# Side-chain substitutions in a minibinder against 4-carboxymuconolactone decarboxylase

The binder covers a largely hydrophobic surface on 4-carboxymuconolactone decarboxylase from Methanocella, formed by helices near the start of the chain and bordered by loops and charged residues. The binder is a helical protein of 64 residues. All structures and binding effects described here are computed, and however plausible, none has been measured.

Target sequence: MKFENTLKGIFGKEPDDAVQELLKNIEDDYGEVPFILKAMSDRPNVLLPKIIYDDAVLRNPEHLDETTVELITIGVATALKCDHCLKMHLRVARRKGIPEEKVFETILLASALSNTAALAQAMRVFEADKEEHRDTEAFKDECPGCIVYENNHKNLNGNDKTD

Starting binder: GELTIEELDDVARKLYDLGARAATALVLNRLYRKARNDPARREGIYRIAKKYLPDEADAVLNAR

Computed backbone of the complex, before any changes:
């Protein structure tokens, strides 16, 4: 029903008037109009498709309930490091009565995944580097042409390093 | 209220005239899937899809 109400806002209207009607409906739902939608309001050929898509995905999904959508959105905004998106959707979550505890755990979940992604990427590169240079002495100072710190290099023999 | 087929045709036409083919497809697919148990409504939606998306109507309406 709510998705069809969005479509009814387009029926019988010129595109510019449809945009204004839909922005009012978004304001009623979110408590505010997102900056980007207002900034694009003079371009209905682009904005109307965007509002319809966002309505189908964010405001009126078929399977996700309202709380789930807001928590996912907050998690995505956290992972993308979009302060503006995060600030706005924190206000939306408050307006909709979503418990602070759930919002905080969502932020932690997104942060944990971001940490894991960074670590996994780095480890793949780190392991590939080790494999590519398997037969090369890594980090040892036996480069004959490397004079940056050639004096006491560990240590060829005078190595008192005995393991 | 549910959109009548006449109202949906107007919305689809406006989106099509704006060049918004992806949005047109999205609207028709969503309402077609919602009408799973309403053969008459699905037929009306199908006719709208053939009007504005003739080469891709079946693919659009049957997309999951």
């Amino acid at each position: 029903m709510k998705f069809e109400n969005t479509l009814k806002g387009i029926f019988g209207k010129e595109p510019d008037d449809a945009v204004q009607e839909l922005l009012k409906n978004i304001e009623d739902d979110y408590g505010e109009v997102p900056f980007i939608l207002k900034a694009m309001s003079d371009r209905p050929n682009v904005l109307l498709p965007k509002i319809i898509y966002d309505d189908a995905v964010l405001r009126n999904p078929e399977h996700l309930d309202e709380t789930t959508v807001e928590l996912i959105t907050i998690g995505v905004a956290t992972a993308l490091k979009c302060d503006h998106c995060l600030k706005m959707h924190l206000r939306v979550a408050r307006r909709k009565g979503i418990p602070e505890e759930k919002v905080f755990e969502t932020i932690l979940l997104a942060s944990a995944l971001s940490n894991t992604a960074a670590l996994a990427q780095a480890m793949r590169v780190f392991e590939a580097d080790k494999e590519e240079h398997r037969d090369t002495e890594a980090f040892k100072d036996e480069c004959p042409g490397c004079i940056v710190y050639e004096n006491n290099h560990k240590n060829l023999n005078g190595n008192d390093k005995t393991d | 209220g549910e959109l009548t087929i006449e109202e949906l045709d107007d919305v689809a036409r406006k989106l099509y005239d704006l060049g918004a083919r992806a949005a047109t497809a999205l609207v028709l697919n969503r309402l077609y899937r919602k009408a799973r148990n309403d053969p008459a409504r699905r037929e009306g939606i199908y006719r709208i899809a053939k009007k504005y998306l003739p080469d891709e109507a079946d693919a659009v309406l049957n997309a999951r």

Each candidate is made from, and compared with, the best design so far. Substitutions always refer to the binder.

## R30Y

What happens when tyrosine replaces this arginine in helix 2?

Predicted affinity falls sharply. R30 lies against target F3 and E62, forms a salt bridge with E62, and hydrogen-bonds to the target backbone at A56 and N60. The candidate cannot be placed reliably, probably because tyrosine lacks the charge and reach of arginine's guanidinium group.

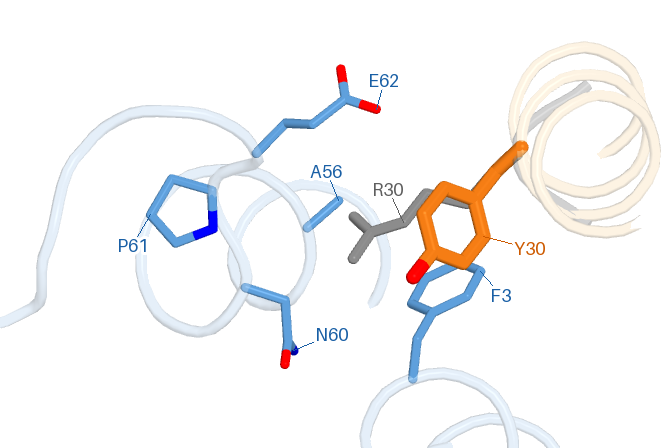
R30Y near target F3, A56, N60 and E62, with the old side chain gray, the new one orange and target residues blue. Dashes in these pictures mark polar contacts in a single prediction; the discussion ignores those that don't recur across predictions.

## E7Y

How does a tyrosine fare at position 7 of helix 1?

It is predicted to weaken binding. E7 rests against target F11, so an aromatic partner might seem suitable, yet the candidate's position becomes uncertain. The ring may be too bulky here.

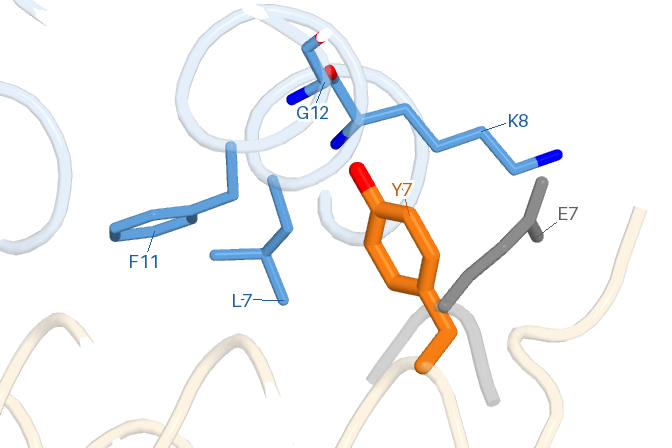
E7Y beside target L7, K8, F11 and G12.

## K14R

Does exchanging one basic residue for another in helix 1 matter?

The predicted effect is positive, and K14R is carried forward. Lysine touches target I10 and K13. Arginine keeps these contacts, adds target G12 and hydrogen-bonds to the backbone of K13. Its longer reach and extra donors probably suit this loop.

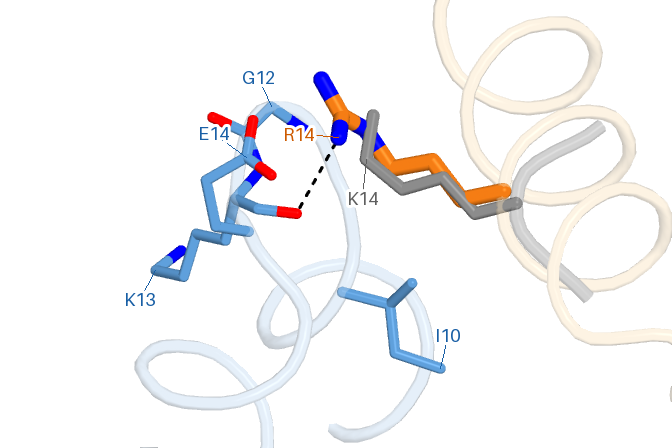
K14R beside target I10, G12, K13 and E14.

## G1W/R14W

What follows from tryptophans at the N-terminus and in helix 1?

The calculation strongly disfavors the pair. G1 makes a backbone hydrogen bond with target K8, and R14 bonds to the backbone of target K13. No dependable binding arrangement emerges with the large rings, and either substitution could be responsible.

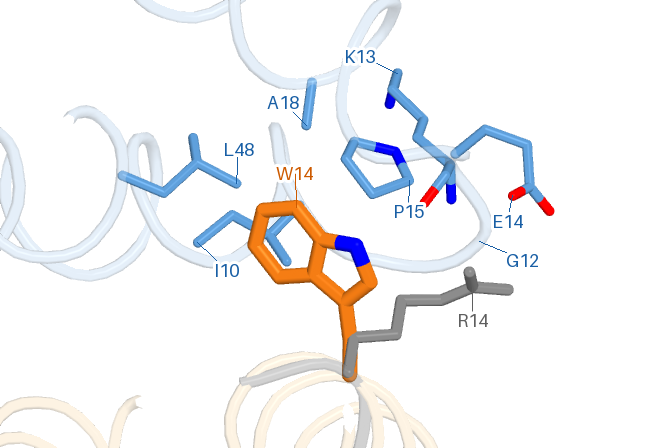
R14W, overlaid on the earlier design's pose, near target I10, G12, K13 and P15.

## L3Y/R14K

What if the N-terminal loop gains a tyrosine while position 14 returns to lysine?

Binding is predicted to weaken greatly. L3 nestles against target E4, L7 and K8 and makes a backbone hydrogen bond with E4, whereas Y3 merely touches E4. K14 only grazes the target from I10 to K13.

Binder L18 also leaves target P15. Target K8 trades its hydrogen bond with binder G1 for one with binder E2 and a salt bridge with binder E7. These new links apparently do not make up for the losses.

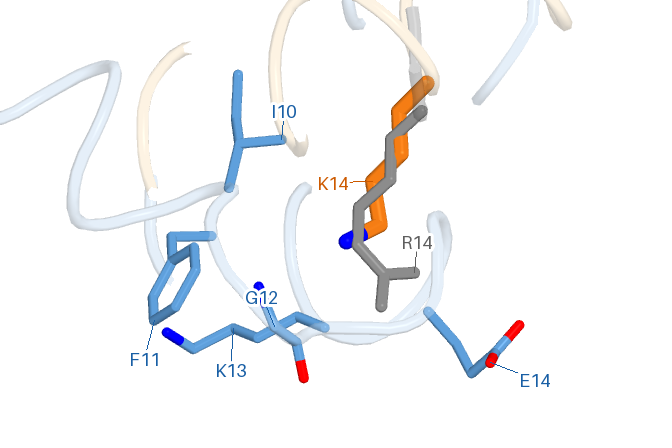
R14K beside target I10, F11, G12 and K13.

## D10R

What does reversing this charge in helix 1 do?

The predicted effect is strongly negative. D10 touches target F11 and hydrogen-bonds to the backbone of G12, while the candidate has no well-defined placement. A short acceptor can meet a backbone NH in a way that a long donor such as arginine cannot, which may explain the loss.

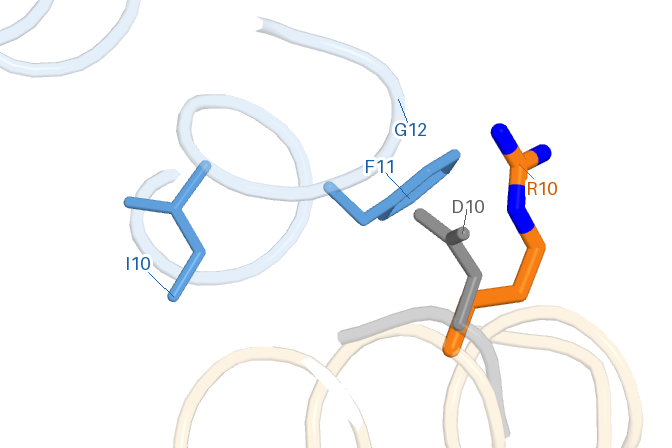
D10R beside target I10, F11 and G12.

## G1E/R30L

How does the binder fare with an acidic N-terminal residue and a leucine in helix 2?

Predicted affinity drops steeply, and the model no longer settles on a binding position. Leucine might still touch target F3, but cannot reproduce R30's salt bridge or side-chain hydrogen bonds. This agrees with R30Y, although changing G1, the partner of target K8, may contribute.

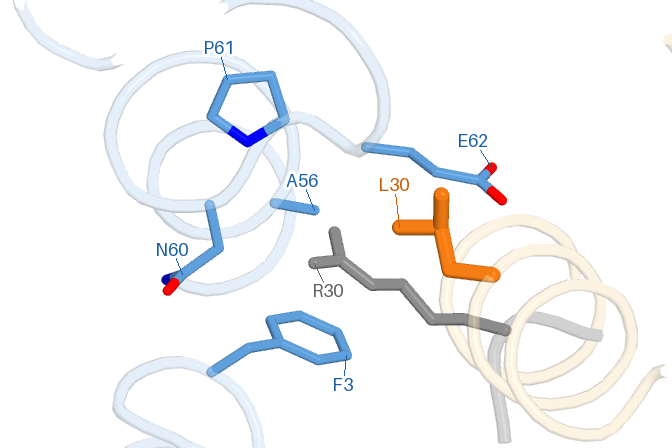
R30L near target F3, A56, N60 and E62.

## L18E

What happens when glutamate replaces this leucine in helix 1?

The substitution is heavily disfavored by the calculation. L18 sits against target P15 and N45, and no trustworthy complex is modelled with glutamate. A likely cost is stripping water from a carboxylate where neither of those partners offers a countercharge.

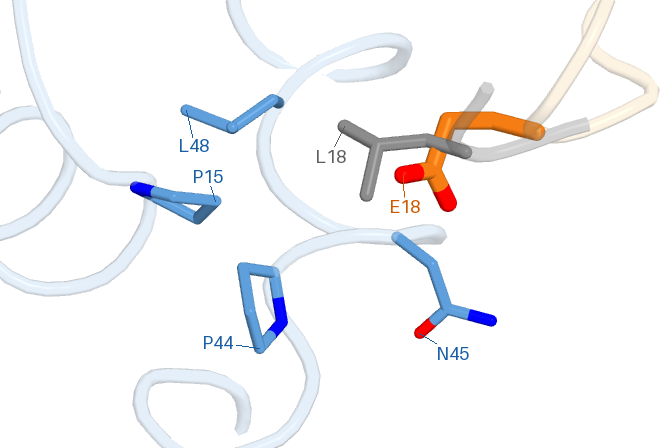
L18E near target P15, P44, N45 and L48.

## E2R/V11I

What comes of a charge reversal in the N-terminal loop together with a larger side chain in helix 1?

Predicted affinity rises, and both substitutions are kept. E2 lies near the like-charged target E4, while R2 only brushes target M1, E4 and K8. I11 touches target L7, I10 and F11, as valine does, though binder L31 loses contact with L7. Relief of repulsion or fuller hydrophobic packing could explain the gain, and this candidate cannot separate them.

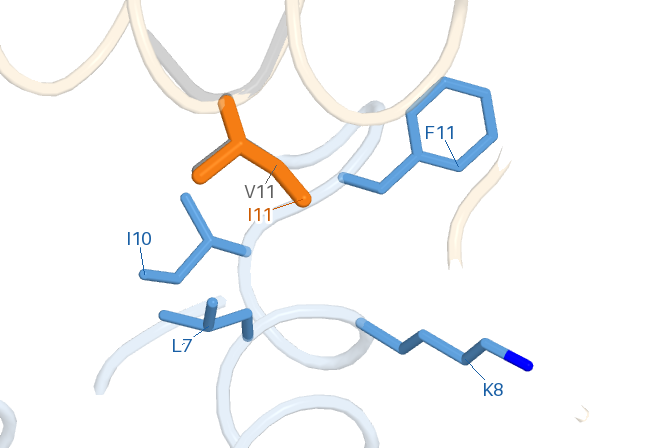
V11I among target L7, K8, I10 and F11.

## T24I

What is the effect of isoleucine in place of threonine in helix 2?

It is predicted to strengthen binding and joins the best design so far. Neither residue touches the target consistently, so the contacts do not explain the result. An effect on the binder's own fold is possible.

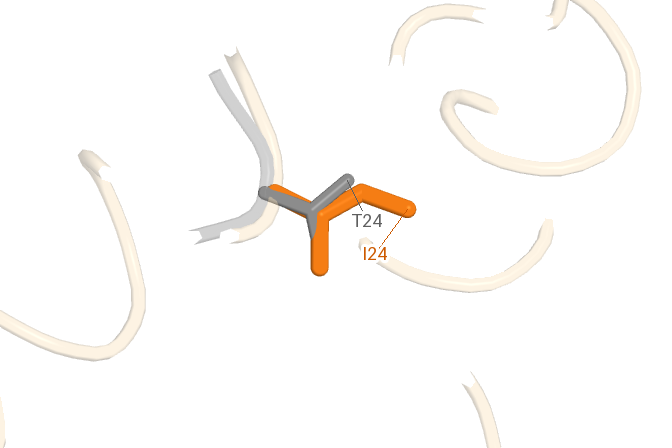
T24I, with no target residue close enough to be drawn.

## A12I/A22S

What happens when alanines in helices 1 and 2 become isoleucine and serine?

The calculation favors the pair, and both are retained. Neither position holds a lasting target contact before or after, leaving the cause and each substitution's share unknown.

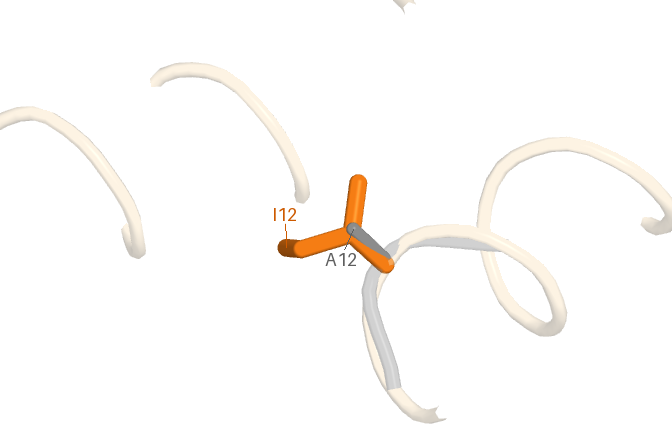
A12I, with no target residue near enough to be shown.

## V27A

Does shortening this side chain in helix 2 change anything?

Predicted affinity is essentially unchanged, so valine stays. V27 touches target L7, and A27 touches both L7 and F3. Binder E7 gains a salt bridge with target K8 and binder L15 reaches target I10, while G1 loses its bond to K8. Small adjustments seem to offset the missing bulk.

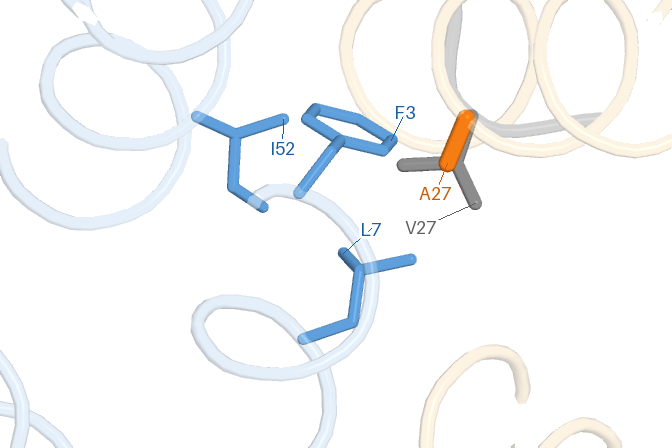
V27A near target F3, L7 and I52.

## E7R/D10L

What if these acids in helix 1 become arginine and leucine?

The pair is predicted to weaken binding severely, and its placement is unresolved. Both acids flank target F11, and leucine's side chain cannot supply D10's hydrogen bond to target G12. Each position has already proved sensitive in the predictions, so either may be the cause.

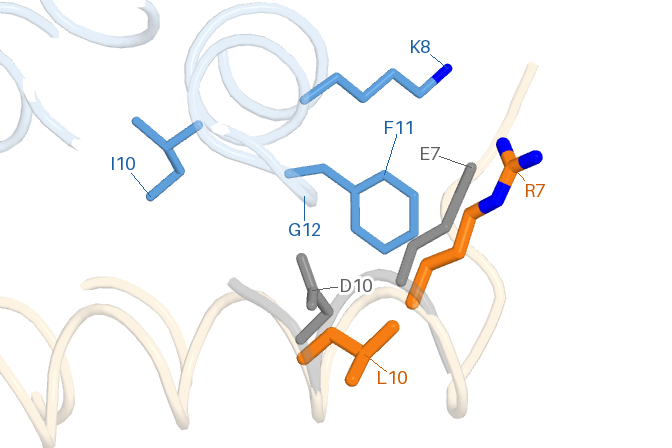
E7R/D10L near target K8, I10, F11 and G12.

## R14K/A59P

How does lysine at position 14 fare alongside a proline in helix 4?

The predicted effect is negative. K14 still touches target I10, G12 and K13 but lacks arginine's hydrogen bond to the K13 backbone, consistent with the earlier K14R result. Position 59 has no stable target contact with either residue, though proline could disturb its helix.

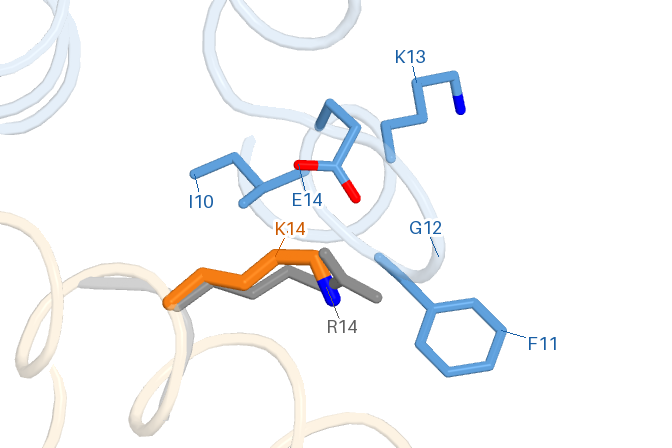
R14K near target I10, G12, K13 and E14.

## E7F

What does phenylalanine do at position 7 of helix 1?

Predicted affinity falls a long way. F7 keeps glutamate's contact with target F11 and adds K8. Binder R14 and L15 now also touch F11, with R14 bonding to its backbone. However, binder D10 loses both F11 and its hydrogen bond to target G12, and binder I11 leaves target L7. The ring appears to displace more useful interactions than it creates, in keeping with E7Y.

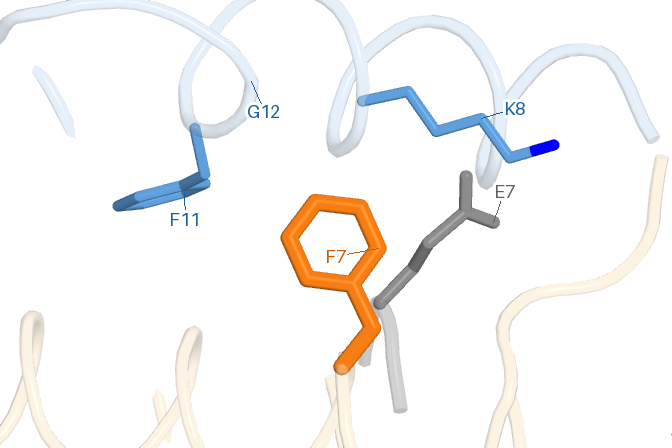
E7F beside target K8, F11 and G12.

## L15K

What happens when lysine replaces this leucine in helix 1?

The calculation disfavors it by a wide margin. L15 meets target I52, and the lysine variant has no reliable position on the target. Forcing a charge against this nonpolar side chain is the probable penalty.

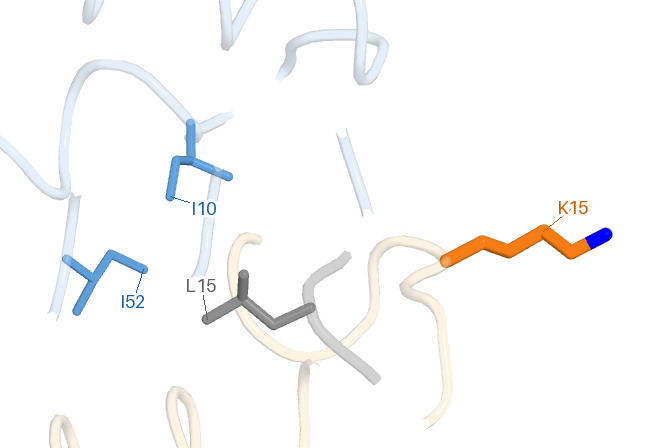
L15K, overlaid on the earlier design's pose, near target I10 and I52.

## The resulting design

The best design overall carries E2R/V11I/A12I/K14R/A22S/T24I. It is predicted to bind far more strongly than the starting binder, with a confidently modelled interface.

Final binder: GRLTIEELDDIIRRLYDLGARSAIALVLNRLYRKARNDPARREGIYRIAKKYLPDEADAVLNAR

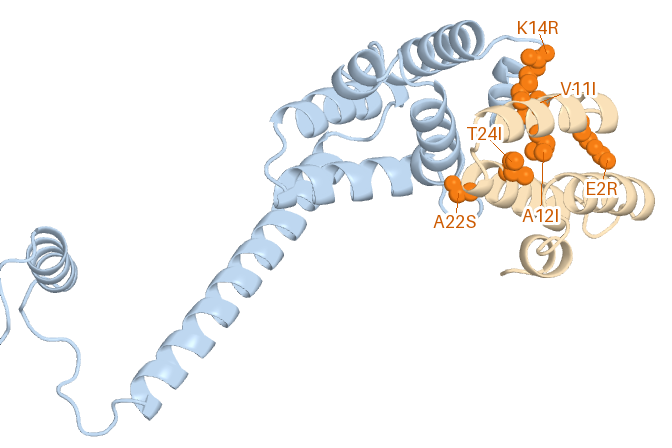
The final complex, with the target pale blue, the binder pale orange and side chains that differ from the start as orange spheres.

## What this target wants from a binder

The predictions favor aliphatic side chains over the nonpolar surface: binder L3 and I11 against target L7, L15 against target I52, and L18 against target P15. Valine and alanine serve about equally at binder position 27. Binder A20 and A23 cover target P49, and L26 meets target F3 and Y53, though these positions are untested.

Around that surface, the predictions favor polar groups that reach the target backbone: binder D10 to G12, R14 to K13, and R30 to A56 and N60. Basic binder residues also face the target's acids, with R30 and R33 at E62, and K34 and R41 at E4; of these, only R30 is varied here.

The calculations argue against aromatic rings at binder position 7, lysine at 15, glutamate at 18, and giving up D10, R14 or R30. They also favor T24I and the A12I/A22S pair, for reasons that target contacts do not reveal.